Biochemist: The target is a GIY-YIG domain-containing protein from Burkholderiales: MEFHLDANGTDGTRPLLYMWEIHDAQTGELRGRYVGKAVRGSRRPRNHYARNVRRLLASLPYRKCNPDGFRKVHRALATAVLKGDRITLTLLRNVGAEEDINEAERATIEATGCTLNG

The starting antibody Fv is: VH: QVQLVESGGGVVRPGRSLRLSCAASGFILLEAGMNWVRQAPGKGLEWVAYISPFGYRIYYRDSVKGRFTISRDDSKNTLYLQMNSLRTEDTAVYYCARMHGVDLDEYVGIQIMDVWGLGTTVTVSS VL: DIVMTQSPLSLSVTPGEPASISCRSSQSLVNDDGLNLLDWYLQKPGHSPQLLIYLASKRFSGVPDRFSGSGSGTEYTLKISRVEAEDVGVYYCMQSLKHPLTFGQGTKLEIK

Computed backbone of the complex, before any changes:
Amino acid sequence: MEFHLDANGTDGTRPLLYMWEIHDAQTGELRGRYVGKAVRGSRRPRNHYARNVRRLLASLPYRKCNPDGFRKVHRALATAVLKGDRITLTLLRNVGAEEDINEAERATIEATGCTLNG
Amino acid sequence: QVQLVESGGGVVRPGRSLRLSCAASGFILLEAGMNWVRQAPGKGLEWVAYISPFGYRIYYRDSVKGRFTISRDDSKNTLYLQMNSLRTEDTAVYYCARMHGVDLDEYVGIQIMDVWGLGTTVTVSS
Amino acid sequence: DIVMTQSPLSLSVTPGEPASISCRSSQSLVNDDGLNLLDWYLQKPGHSPQLLIYLASKRFSGVPDRFSGSGSGTEYTLKISRVEAEDVGVYYCMQSLKHPLTFGQGTKLEIK
């Protein structure tokens, strides 16, 4: 899966929030947005989604007992790959040690109007 | 709004064919698992067929295997059920239903049939 | 195939009174994560089925809280704390652990 990374000045080695966006290749229209958290830095968002999209498009199961269990964001990214849509990963900001990362994620999902969380 | 509308039902003699359509709106059909479920007159619900997101896994109940084919047309956002060699036992109302993945914190991809169509009636009689 | 057996097959309830429907499966519906893959549907007269409960106990969006589900393994129960006229119809349990997906026979709920 090819994507544009916008590190946005965020320290990729610390806990952070990130965002996936999909824009239509033809019109540039926003097709979907997903916000996530990474407690161990940017390695997870850089690799996890590409791996799951590759598995999905190769007809590999999500899990043996739940072969179609790929998340809404994985399915939307897979569609974007098939259509040649623009995929962007933005590292939104770091989350401090005294901040609840789960609450920060929830607040950011609400504030950005995400359509792929859920 | 998410909707499913079936069409293509009718009255046919045994051994004939019908193709059912299920038009989807409000979501991308390719990204959803889809089921056909039927209900014979005065009887309960019976699962018929399933097609996974992106079409890689397809399952049928044994009594229709080899006679029915589930498929979809992504460009029309429409699900199909091709029914060949119809039998009187296939007489039913046929529903399409979306198999939608929901996430619960640590559990991902829980599959539920959250949206059902209105149904289309197939009558197979001699 | 996993056989789903409902009881009773019919029940008649006075409005405002509770109702209880049982569902038994021929094998455990617990998946590798310990979740019970048992769903409940209501089919109102002249309508298509609608989801009420999933994972044995989780209410689907918009379902009134007078509906509750419980159970594990092979035995499950749907309860309606106070039956209303709009609750009339046929209730089905369904397992989603394995294909073929299978339903119970249905329980017809009527108002006295």

Structural biologist: All structures and binding outcomes here are computed predictions, not measurements.

Biochemist: Numbering each chain sequentially, what does light D33W do to binding?

Structural biologist: Predicted binding weakens. Light Asp33, in CDR-L1, forms a salt bridge with target Arg63. Tryptophan has no reliable placement, and losing the negative charge is the likely cost.

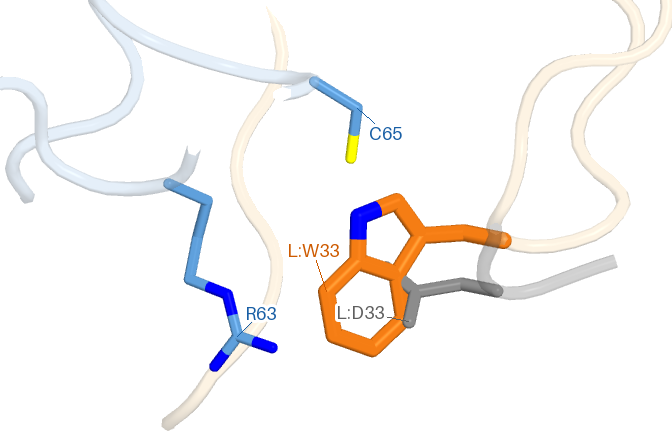
Light D33W near target Arg63 and Cys65, with the old side chain gray, the new one orange and target residues blue. Each close-up shows one of several predicted models, with close polar atoms joined by dashes; the text follows the consensus of the predictions, so the two can differ.

Biochemist: Which binds more tightly, heavy P53E or the starting design?

Structural biologist: The starting design, by prediction. Heavy Pro53, in CDR-H2, rests against target Asp68 and Arg75. Glutamate's position is uncertain, but it may loosen the loop or repel that aspartate.

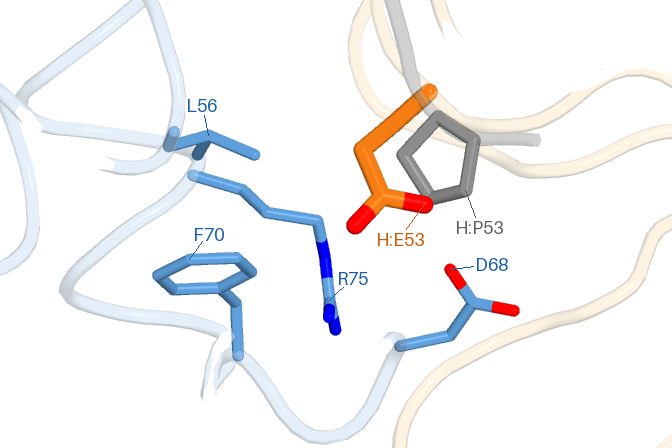
Heavy P53E with target Asp68 and Arg75.

Biochemist: Would heavy G109Y help or hurt?

Structural biologist: It is expected to hurt. The backbone of heavy Gly109, in CDR-H3, hydrogen-bonds to target Asn66. The variant cannot be modelled with confidence; perhaps this stretch of loop has no room for a ring.

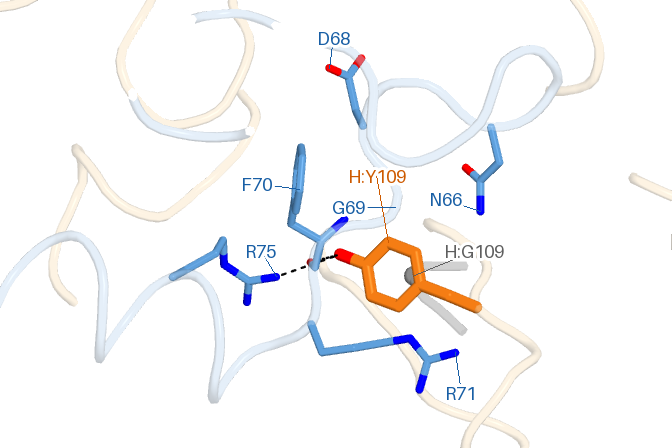
Heavy G109Y with target Asn66, Asp68 and Arg71.

Biochemist: What follows from heavy Y56L?

Structural biologist: Weaker computed binding. Heavy Tyr56, in CDR-H2, hydrogen-bonds to the backbone of target Leu57 and lies against target Ser59. Leucine's side chain cannot make that bond, but its contacts are unresolved, so the cause stays open.

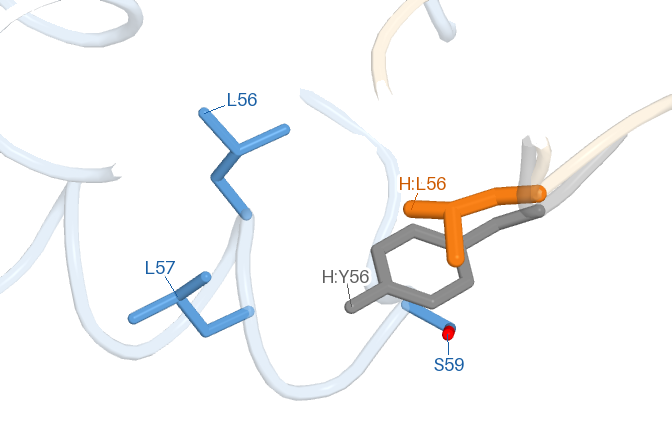
Heavy Y56L with target Leu57 and Ser59.

Biochemist: How does heavy Y56A compare with the starting design?

Structural biologist: It is predicted to bind far more tightly and becomes the best design so far. Alanine keeps the contact with target Ser59 and gives up the hydrogen bond, so that bond appears dispensable. Since leucine fares worse, I infer that small size matters, perhaps letting the loop settle against the target.

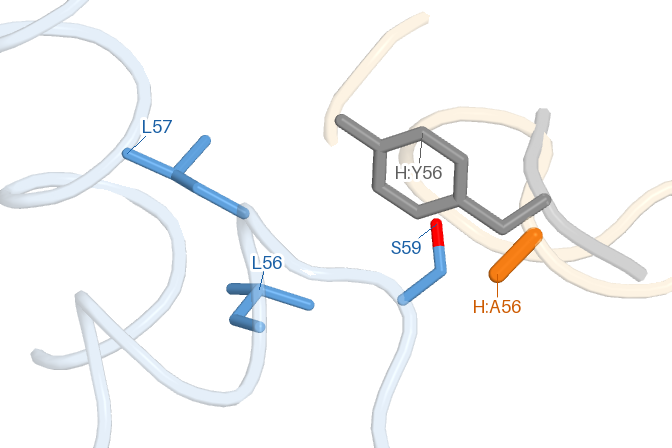
Heavy Y56A with target Leu57 and Ser59.

Biochemist: On that background, does heavy R57N help or hurt?

Structural biologist: It hurts predicted binding badly. Heavy Arg57, in CDR-H2, forms a salt bridge with target Asp68, lies along target Pro67 and hydrogen-bonds to that proline's backbone. Asparagine has no dependable placement and is probably too short, as well as uncharged, to do those jobs.

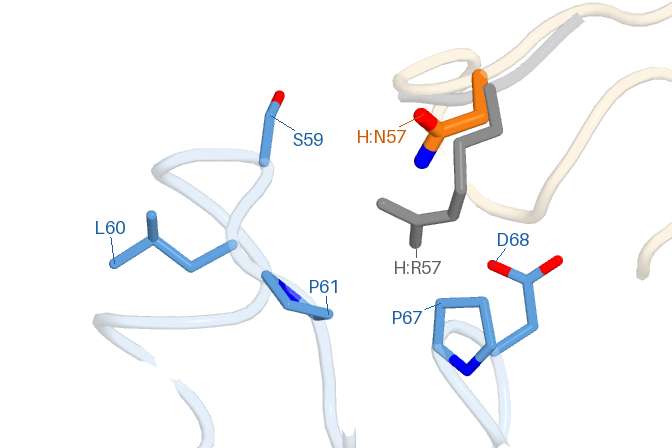
Heavy R57N, laid onto the earlier design's pose, with target Pro67 and Asp68.

Biochemist: What is the consequence of heavy E31S?

Structural biologist: Modelled binding becomes much weaker. Heavy Glu31, in CDR-H1, touches target Arg75, bonds to it through its own backbone, and hydrogen-bonds to target Thr79. Serine's arrangement is unclear, but it plausibly lacks the reach to span these helical residues.

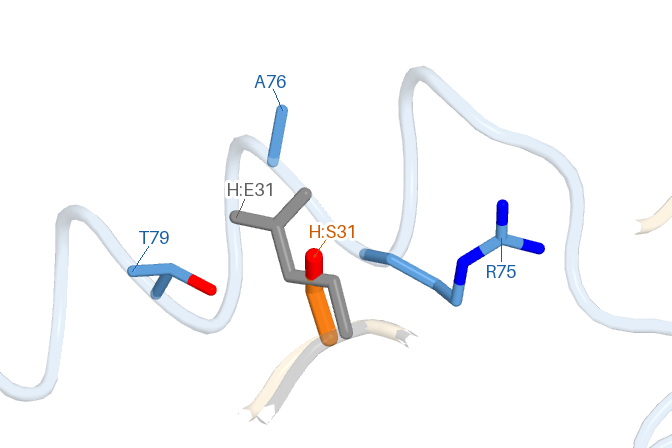
Heavy E31S with target Arg75 and Thr79.

Biochemist: Which binds more tightly, heavy D103E or the best design so far?

Structural biologist: The variant, by prediction, so the swap is kept. Heavy Asp103, in CDR-H3, forms a salt bridge with target Arg71. Glutamate retains it, packs against target Arg71 and Gly118, and hydrogen-bonds to the backbone of target Lys72. The reach of one extra methylene seems to outweigh heavy Val108 losing its contact with target Arg71.

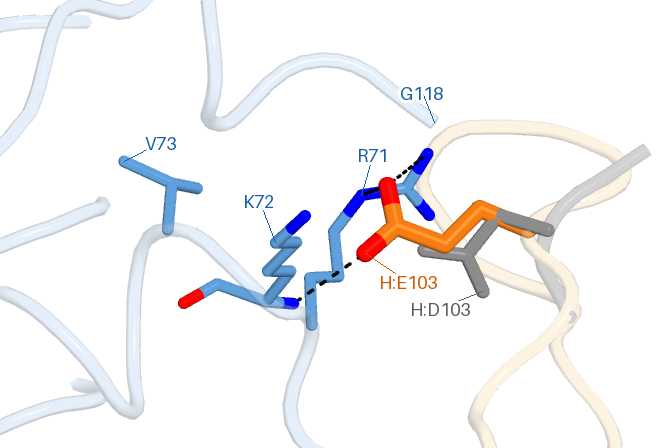
Heavy D103E with target Arg71, Lys72 and Gly118.

Biochemist: Would heavy E103W help or hurt?

Structural biologist: It is predicted to hurt greatly. Tryptophan cannot replace glutamate's salt bridge to target Arg71, and its bulk may fit poorly here, though no trustworthy arrangement emerges to show that.

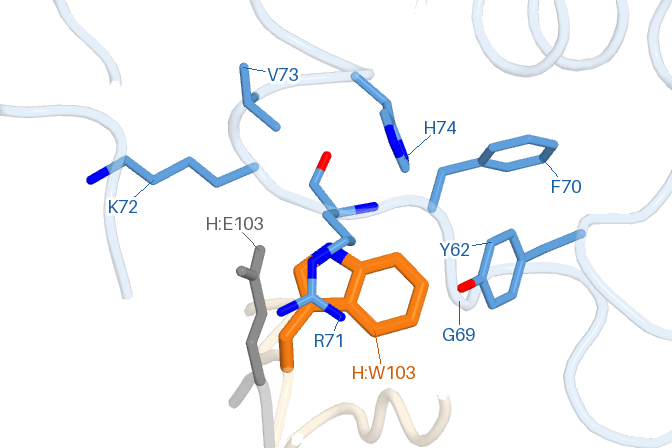
Heavy E103W, laid onto the earlier design's pose, with target Arg71 and Lys72.

Biochemist: What does heavy P53D do?

Structural biologist: It weakens computed binding. Aspartate keeps proline's contact with target Arg75 and adds a salt bridge to it, but sits near the negative target Asp68. Elsewhere, heavy Glu103 loses its bond to target Lys72, while new contacts include a salt bridge from heavy Glu106 to target Lys37. Both acids fare worse than proline, suggesting that repulsion or lost rigidity outweighs such gains.

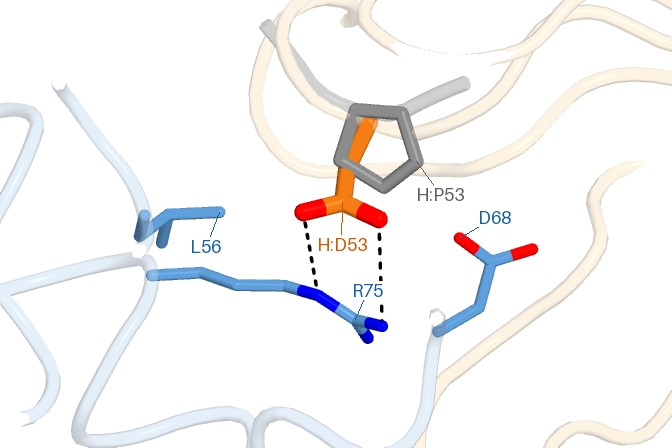
Heavy P53D with target Asp68 and Arg75.

Biochemist: How does heavy G101L compare with the best design so far?

Structural biologist: Its predicted binding is far tighter, and it is carried forward. Heavy Gly101, in CDR-H3, only grazes target Gly118, whereas leucine settles against target Gly69. A target glycine leaves its backbone accessible, so leucine may fill empty space there, although that contact alone hardly explains so large a gain.

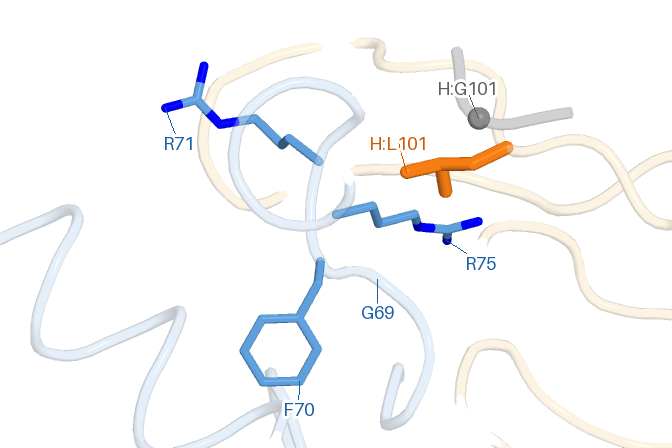
Heavy G101L with target Gly69 and Arg71.

Biochemist: Does heavy E31I help or hurt?

Structural biologist: It hurts, in the model. Isoleucine preserves the packing and backbone bond to target Arg75 but loses the hydrogen bond to target Thr79. Backbone bonds from CDR-H3 to target Tyr62 and Arg63 also shift or disappear. Taken with serine, this suggests the position needs both length and a polar tip.

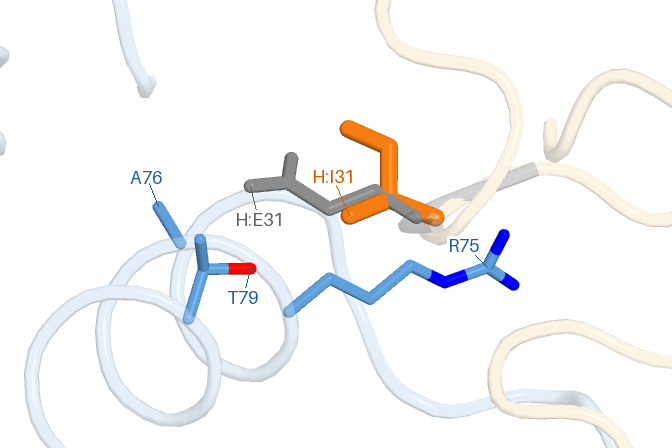
Heavy E31I with target Arg75 and Thr79.

Biochemist: What happens with heavy R57M?

Structural biologist: Predicted binding falls sharply. Methionine touches target Pro67 and Asp68 but makes neither arginine's hydrogen bond nor its salt bridge. Heavy Pro53 also loses contact with target Asp68, and heavy Gly109 its bond to target Asn66. With asparagine also faring badly, arginine's charged end looks important; length alone seems insufficient.

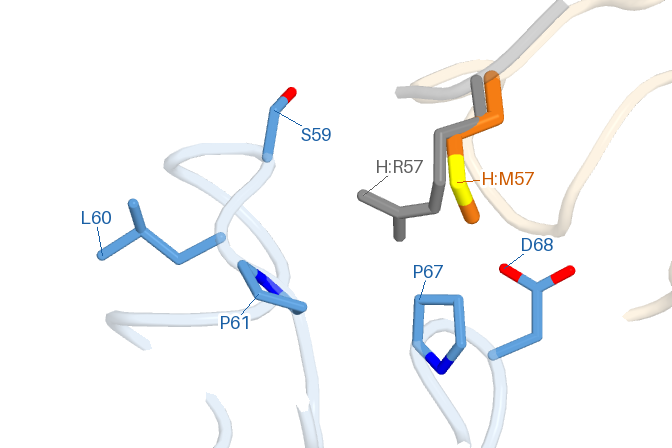
Heavy R57M with target Pro67 and Asp68.

Biochemist: Which holds the target better, heavy E103Y or the best design so far?

Structural biologist: The best design so far is expected to. Tyrosine still lies against target Arg71 and hydrogen-bonds to the backbones of target Gly69 and Arg71, but gives up glutamate's contacts with target Lys72 and Gly118. Neighbouring CDR-H3 backbone gains bonds to target Arg71, while heavy Pro53 parts from target Arg75 and heavy Glu106 loses its bond to target Tyr62. A flexible acid apparently suits this basic patch better than either aromatic.

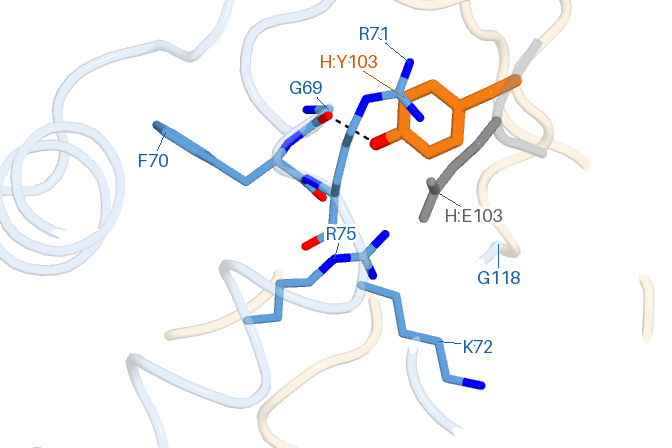
Heavy E103Y with target Gly69, Arg71, Lys72 and Gly118.

Biochemist: Would heavy Y107R help or hurt?

Structural biologist: Neither, really: predicted binding is about the same, so tyrosine stays. Either residue at this CDR-H3 position bonds through its backbone to target Arg63. Arginine adds packing there, and heavy Arg57 gains packing against target Asp68, but bringing a positive charge near target Arg63 may offset both.

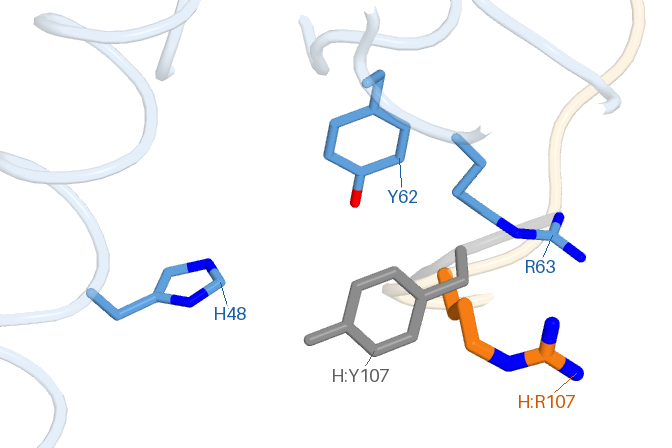
Heavy Y107R with target Tyr62 and Arg63.

Biochemist: Which design is best overall?

Structural biologist: Heavy Y56A+D103E+G101L, with a confidently modelled interface and far stronger predicted binding than the start: VH: QVQLVESGGGVVRPGRSLRLSCAASGFILLEAGMNWVRQAPGKGLEWVAYISPFGARIYYRDSVKGRFTISRDDSKNTLYLQMNSLRTEDTAVYYCARMHLVELDEYVGIQIMDVWGLGTTVTVSS VL: DIVMTQSPLSLSVTPGEPASISCRSSQSLVNDDGLNLLDWYLQKPGHSPQLLIYLASKRFSGVPDRFSGSGSGTEYTLKISRVEAEDVGVYYCMQSLKHPLTFGQGTKLEIK

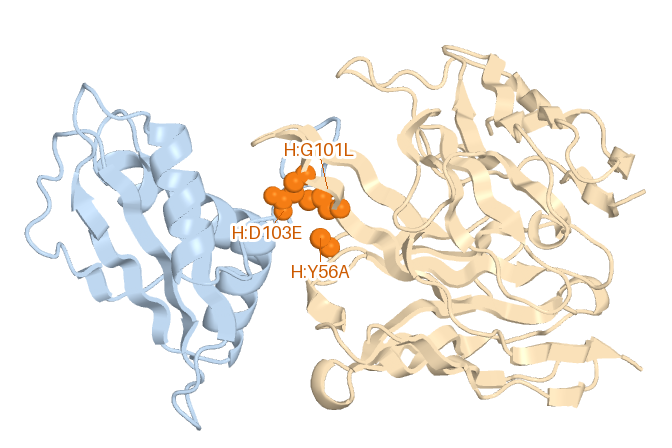
The final complex, with the target pale blue, the binder pale orange and heavy Y56A+D103E+G101L as orange spheres.

Biochemist: So what does this target want from a binder?

Structural biologist: The predictions favor complementary charges along the target's loops: heavy Arg57 facing target Asp68, heavy Glu103 beside target Arg71 and Lys72, and light Asp33 facing target Arg63. They also favor a small alanine at heavy 56, a hydrophobic leucine at heavy 101, and a long, polar glutamate at heavy 31 reaching target Thr79. Heavy Phe54 covers target Leu56, Arg75, Ala78 and Leu82, though no swap tests it.

They disfavor acids in place of heavy Pro53, neutral replacements for heavy Arg57, larger residues at heavy 56, and aromatic rings at heavy 103, heavy 109 or light 33. Extra contacts do not reliably improve predicted binding when they displace existing ones or bring like charges together.